# Designing a nanobody against a bacterial oxidase-domain protein

The surface this nanobody covers combines a helix near the target's N-terminus, a loop carrying acidic side chains, and a largely nonpolar stretch of strands leading into a short helix. The target is a bacterial protein containing a pyridoxamine 5'-phosphate oxidase N-terminal domain.

Target sequence: MLTPEQERFIAMQRVARLATADARGQPHVVPVCFVFLGGGFYIPVDEKPKRTLRLKRLRNIQENPRVALLVDTYDEDWRGLAWVMVQGEAEVLEGGPECREAVAALREKYPQYRAMALEERPMVRIRPQRAIAWAFAAAEGQPS

Starting nanobody: EVQLVESGGGLVQAGGSLRLSCVASGIGSSLFSMAWYRQPPGNERDWVATIAFDSTAYADSVKGRFTVSRDNAKNTLYLQMNSLEPEDTATYYCWDYQRKIWGQGTLVTVSS

Modelled complex:
């Protein structure tokens, strides 16, 4: 699954890209804030008021729980390029101790969330099933 | 808030060895993707070695002689330099790819 090195890389990242798809396979990708906690990822629902109950990513997860989450780093010295893609199943949580723990972790990582009522909003949880990692330095060292 | 400090440089005779350290300090100072660079007198900084995940890569001029490693418990990056040559004389810097910060450098002088 995730190695300790992959978990450390993920923990250093502040933005991930969440990919979802509807039942017909139409892809949807957005940037998200997240925490990795207890072997899972927790993603808060949009911090600004919108048509929250009809968010495309929540609808997609109901129709198709398979998701991908990508974290990466960019550097002009490409030898430092790296990414991790996590594939797994997403679930929309509507409260409880797990959500409260995730909200606390989110507020520690992102102080901006302390001013938001995250407890009253859904939380996306992703259970990792597969991880793929890449680093430019590893590609340089690979034999053919 | 995170700072990188190199150490271990000095004067060494050709054929000798040195081990450089780069210690990260400050809150949240965990290391991940790191590199060593060197700047010979009067020249530009040249890449020496990179470590990311469990993979390493080296410049051709140091391959087989230098080894980069990382001790995550100590937030320390190392460069083991063996079979040193006068051409290895330079100020050595560590680079943090995630944070985009340099250390201040440590001078290595290899005399014949």
């Amino acid at each position: 699954m995730l190695t300790p090195e992959q978990e450390r890389f993920i923990a250093m990242q502040r933005v991930a890209r969440l990919a979802t798809a509807d039942a017909r396979g139409q892809p949807h990708v957005v940037p998200v804030c997240f925490v990795f906690l207890g072997g899972g990822f927790y993603i808060p629902v949009d911090e600004k008021p919108k048509r929250t109950l009809r968010l495309k990513r929540l609808r997609n997860i109901q129709e198709n729980p398979r998701v991908a989450l990508l974290v990466d780093t960019y550097d002009e010295d490409w030898r430092g390029l790296a990414w991790v893609m996590v594939q797994g199943e997403a679930e929309v949580l509507e409260g409880g101790p797990e959500c409260r723990e995730a909200v606390a972790a989110l507020r520690e990582k992102y102080p901006q969330y302390r001013a938001m009522a995250l407890e009253e909003r859904p939380m996306v949880r992703i259970r990792p099933q597969r991880a793929i990692a890449w680093a430019f330095a590893a590609a340089e060292g690979q034999p053919s | 808030e995170v700072q990188l400090v190199e150490s271990g440089g000095g004067l060494v005779q050709a054929g000798g060895s040195l081990r450089l350290s780069c210690v990260a300090s400050g809150i949240g100072s965990s290391l991940f993707s790191m590199a060593w660079y060197r700047q010979p007198p009067g020249n530009e900084r040249d890449w020496v070695a990179t470590i990311a995940f469990d993979s390493t890569a080296y410049a051709d001029s140091v391959k087989g002689r230098f080894t980069v490693s990382r001790d995550n418990a100590k937030n320390t990056l190392y460069l083991q330099m063996n079979s040193l040559e006068p051409e290895d004389t330079a100020t050595y810097y560590c680079w943090d790819y995630q944070r985009k910060i340099w250390g201040q450098g440590t001078l290595v002088t290899v005399s014949s």

Nothing here is measured in a lab: every structure and outcome is a computer prediction. Residues are numbered sequentially along each chain, without an antibody numbering scheme. Substitutions are always in the binder, and each design is built on and compared with the best so far, called the parent.

1. What's the predicted binding outcome of S33R, in CDR1, where serine only grazes target G80? No meaningful shift. The arginine packs against target F9 and T73 and hydrogen-bonds to the backbone of G80. However, binder Y97 and K100 lose contacts with the target's acidic loop, which may cancel the gain. The parent stays.

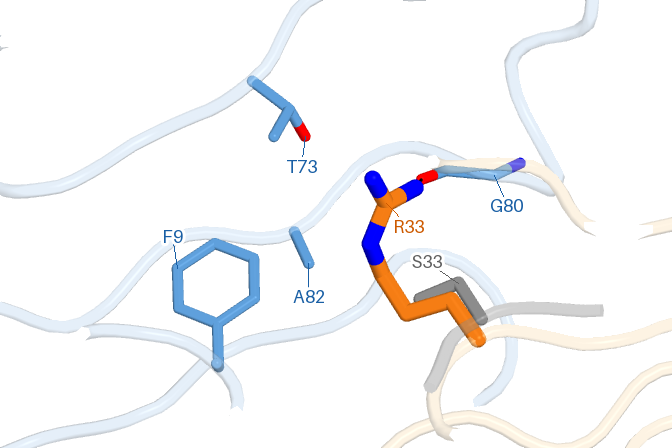
S33R beside target F9, T73, G80 and A82, with the old side chain gray, the new one orange and target residues blue. Each close-up shows one of several predicted models, with close polar atoms joined by dashes; the text counts only contacts that most of the models share.

2. Judge L31M, at a CDR1 leucine with no consistent target contact: does predicted binding drop? No, it holds steady. Methionine only brushes target R8 and M12, probably too lightly to matter, and is not kept.

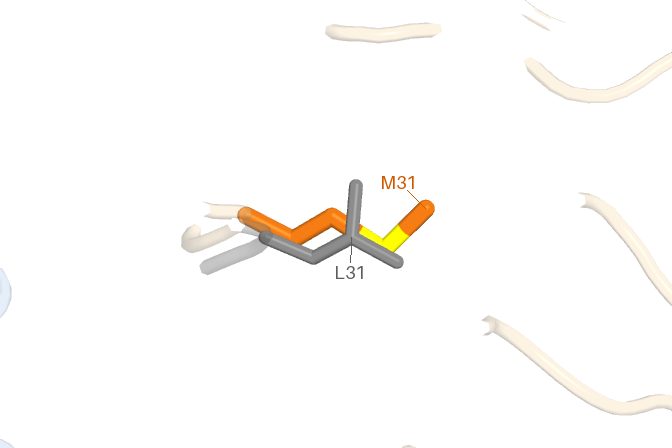
L31M, with no target residue near enough to draw.

3. In CDR2, A52 grazes target A135 and S55 rests against target A138. Does A52V+S55F retain, exceed or fall short of the parent's predicted binding? It exceeds it. Valine now packs against A135 and phenylalanine against A138, while binder L31 and T50 pick up contacts with target R8 and R79. Larger nonpolar side chains plausibly cover these alanines better, though neither substitution can be credited alone. This design becomes the parent.

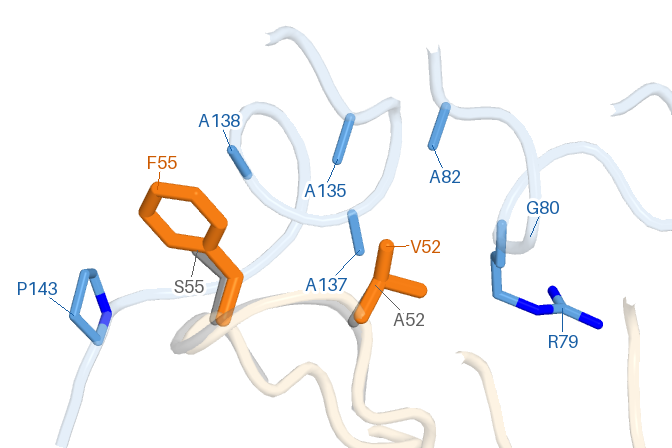
A52V+S55F near target R79, G80, A82, A135, A137 and A138.

4. Binder F53, in CDR2, nestles among target E5, Q6, F9, A82, V84, A133 and A135. What does F53N do to predicted binding? It causes a large reduction, and the model can no longer place the binder reliably. Small, polar asparagine is probably a poor substitute for a ring spanning helix and strands. F53 stays.

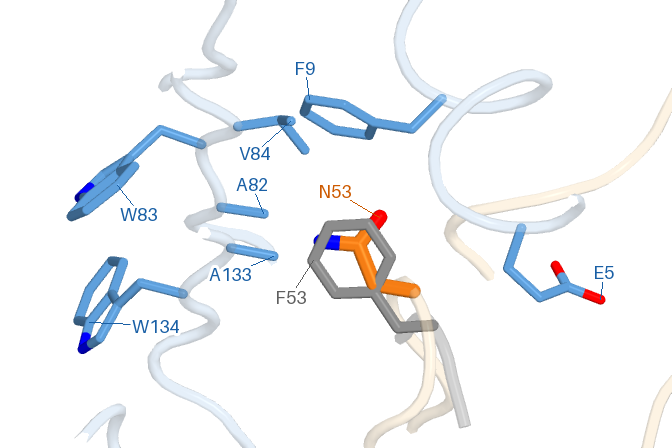
F53N among target E5, F9, A82, W83, V84, A133 and W134.

5. CDR2's T56 skims target G141, Q142 and S144. Does modelled binding fall with T56R? No, it stays level. Arginine barely reaches target E140 and forms no salt bridge, suggesting a peripheral position. The parent is unchanged.

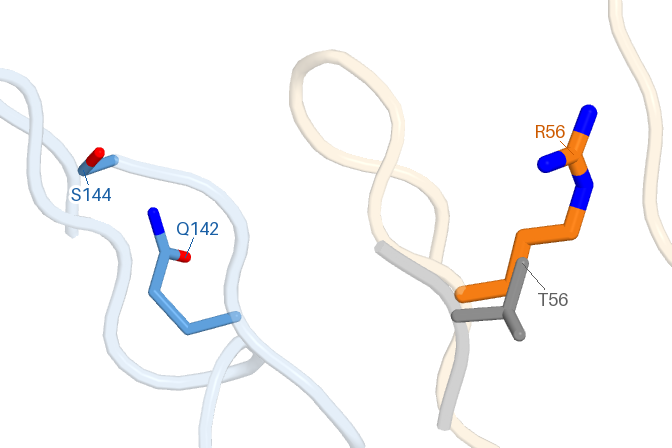
T56R beside target Q142 and S144.

6. Next door, A57 lightly touches target A137 and G141. Does A57T match, beat or trail the parent's predicted binding? It matches it. Threonine still only brushes A137, so its extra bulk appears to go unused. Alanine remains.

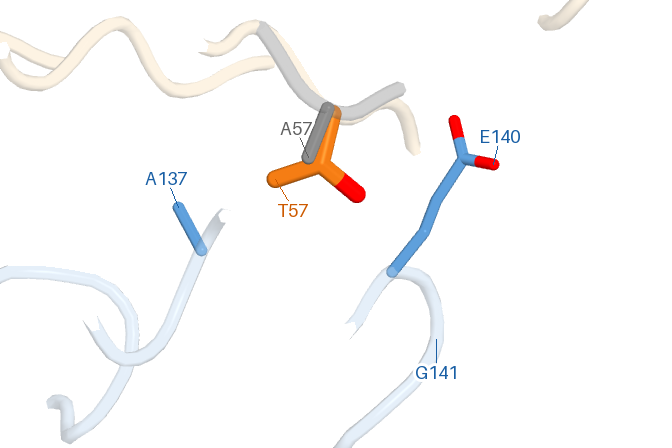
A57T near target A137, E140 and G141.

7. In CDR3, Y97 lies against target D75, D77 and G80 and hydrogen-bonds to D77. What's the computed outcome of Y97N? A reduction in binding, with no dependable docking arrangement. Asparagine can form hydrogen bonds, but likely lacks the reach and broad face to cover this loop. It is dropped.

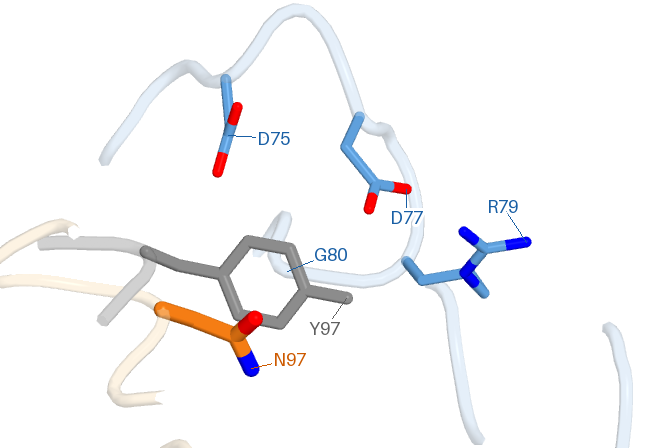
Y97N at the target loop containing D75, D77, R79 and G80.

8. Consider Y97W, replacing the same tyrosine and its bond to target D77: does predicted binding drop? Yes, it does. Tryptophan packs against target D75, D77, R79 and G80, but the hydrogen bond is gone. Binder T50 also leaves target R79, while binder A57 gains target A137. The loop seems to want tyrosine's particular shape and hydroxyl, so Y97 stays.

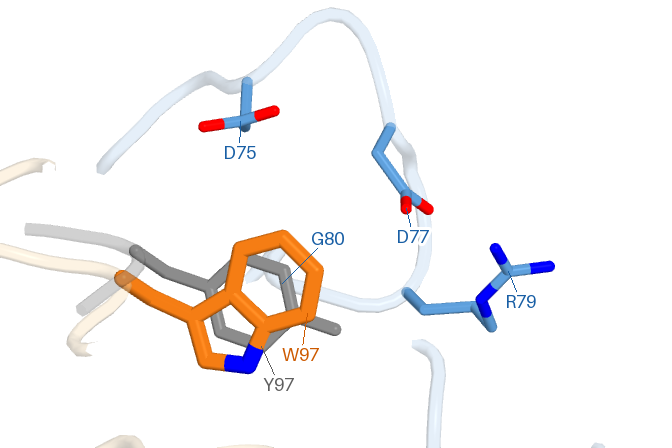
Y97W beside target D75, D77, R79 and G80.

9. CDR2's D54 sits near the like-charged target E5, while Y97 covers the acidic loop. Does D54I+Y97A retain, exceed or fall short of the parent's modelled binding? It falls far short, with no trustworthy placement, and is discarded. Losing the tyrosine is a likely cause given the previous two designs, but the effect of D54I cannot be separated out.

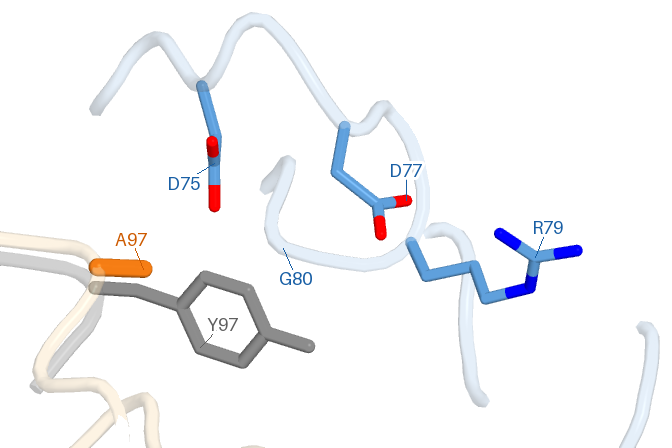
The Y97A substitution of this pair, with target D75, D77, R79 and G80.

10. In the current parent, S33 has no stable target contact. What's the predicted binding outcome of S33R here? An improvement. Arginine again packs against target F9 and T73 and bonds to the G80 backbone, this time without costing binder Y97 or K100 any contacts. Several other contacts shift, with binder F55 taking over target A135 from F53. The arginine is the same as in design 1, so A52V+S55F apparently provides a setting where it pays off. This is the new parent.

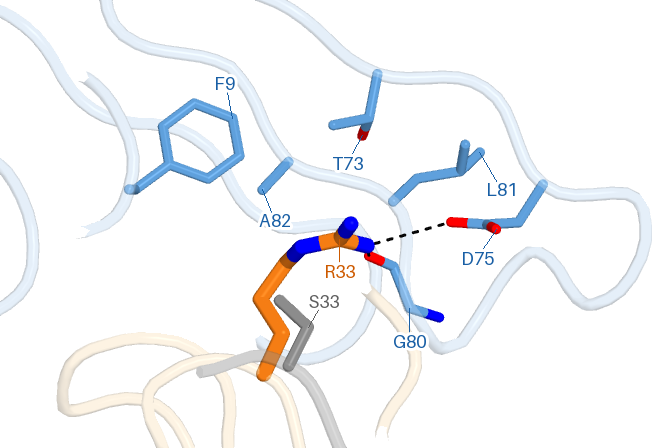
S33R with target F9, T73, D75, G80, L81 and A82.

11. CDR1's F32 lies along the target helix, against E5, R8, F9 and M12. Does F32V lower predicted binding? No, binding climbs. Valine keeps R8, F9 and M12 and gives up E5. The contacts don't explain the gain, though a compact side chain may sit more comfortably beside binder R33. F32V is carried forward.

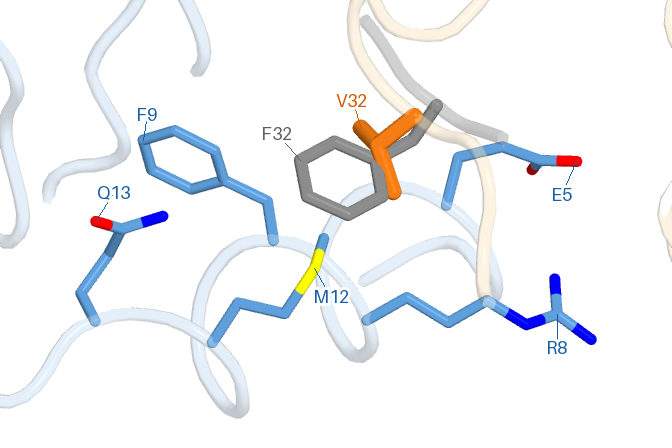
F32V against target E5, R8, F9, M12 and Q13.

12. Binder A57 now packs against target A137 and E140. How does A57Q compare with the parent? It retains about the same predicted binding. Glutamine keeps A137 and loses E140. As with threonine, a larger polar group seems to offer nothing here, and alanine stays.

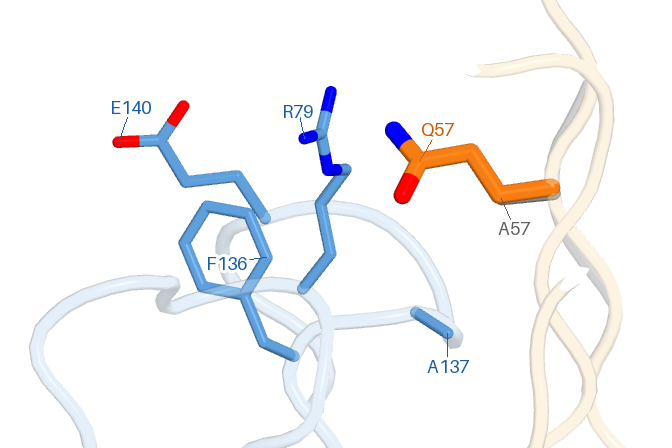
A57Q near target R79, F136, A137 and E140.

13. What comes of F53P, replacing the ring that touches target E5, Q6, F9, A82, V84 and A133? A large reduction in predicted binding. Proline keeps the helix contacts but loses A82, V84 and A133 on the strands. New links from binder R33 to target D75 and binder D54 to target Q6 do not compensate. Like asparagine, proline is probably too small for this site, so F53 remains.

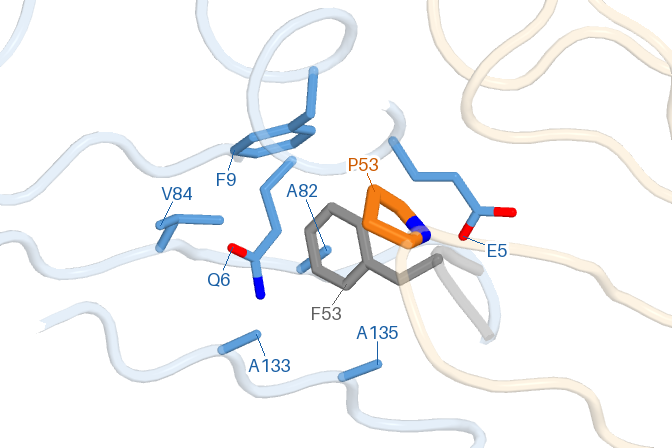
F53P among target E5, Q6, F9, A82, V84, A133 and A135.

14. In CDR2, T50 grazes target R79 and A137, and F55 covers target A135, A137 and A138. Does computed binding drop with T50D+F55Y? Yes, it drops. Tyrosine keeps the same alanine contacts, and aspartate packs against R79 without forming a salt bridge. Binder Y37 loses its hydrogen bond to R79, and binder A57 leaves target E140. Either added polar group could be responsible, and neither is kept.

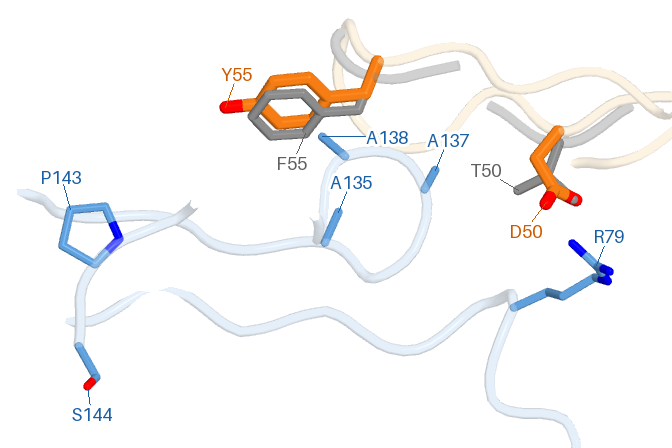
T50D+F55Y near target R79, A135, A137 and A138.

15. Binder Y97 now rests on target D77, R79 and G80. Does Y97E keep, surpass or fall below the parent's predicted binding? It falls far below. Glutamate packs only against G80 and brings a negative charge close to target D75. Binder V32 and N72 also lose contacts with the target helix. Repulsion probably compounds the loss of the tyrosine ring, and the parent stands.

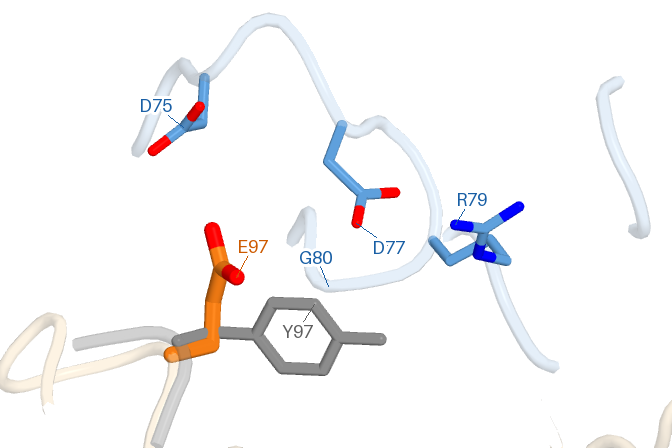
Y97E beside target D75, D77, R79 and G80.

16. Binder R33 contacts target F9, T73 and the G80 backbone, while T56 skims target A137, G141 and Q142. What's the predicted binding outcome of R33I+T56Y? A large reduction. Isoleucine packs against F9 and G80 but loses T73 and the hydrogen bond. Tyrosine barely meets G141, and neighboring binder A57 loses its packing. Removing the arginine is the likelier cause, although T56Y is never tested alone. The pair is rejected.

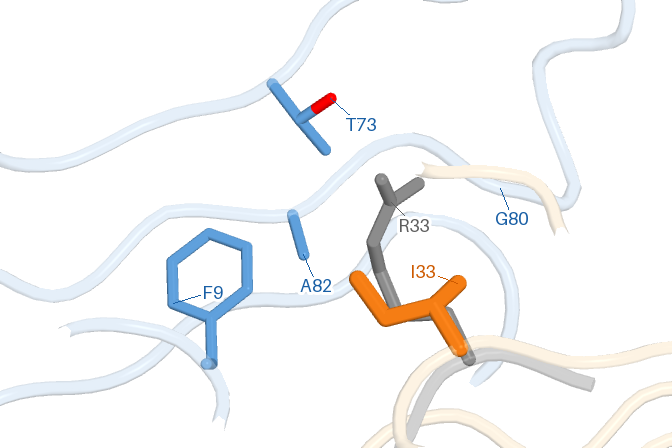
The R33I substitution of this pair, with target F9, T73, G80 and A82.

The best design overall is design 11, carrying F32V+S33R+A52V+S55F. Its interface is modelled with confidence, and its predicted binding is far better than that of the starting nanobody.

Final nanobody: EVQLVESGGGLVQAGGSLRLSCVASGIGSSLVRMAWYRQPPGNERDWVATIVFDFTAYADSVKGRFTVSRDNAKNTLYLQMNSLEPEDTATYYCWDYQRKIWGQGTLVTVSS

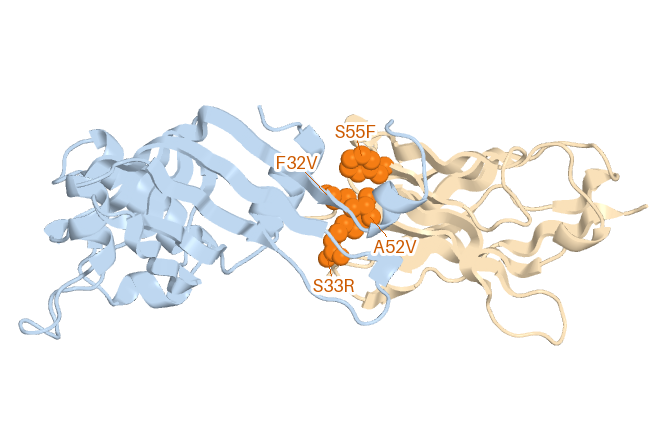
The whole final complex, with the target pale blue, the binder pale orange and side chains that differ from the start as orange spheres.

For this target, the predictions favor two aromatic anchors on the binder: phenylalanine at 53, bridging the target's helix and strands, and tyrosine at 97, covering its acidic loop. They favor compact valine at 32 against the helix, and the nonpolar pair V52 and F55 over the alanine patch. With that pair present, arginine at 33 is preferred, reaching the backbone of target G80. Untested polar contacts complete the modelled interface: binder Y37 with target D77 and R79, binder R70 and N72 with target E5, and binder K100 with target D75.

The predictions argue against shrinking F53, replacing Y97 (especially with an acid), and the combinations T50D+F55Y and R33I+T56Y. The single substitutions tried at binder positions 31, 56 and 57 make little difference.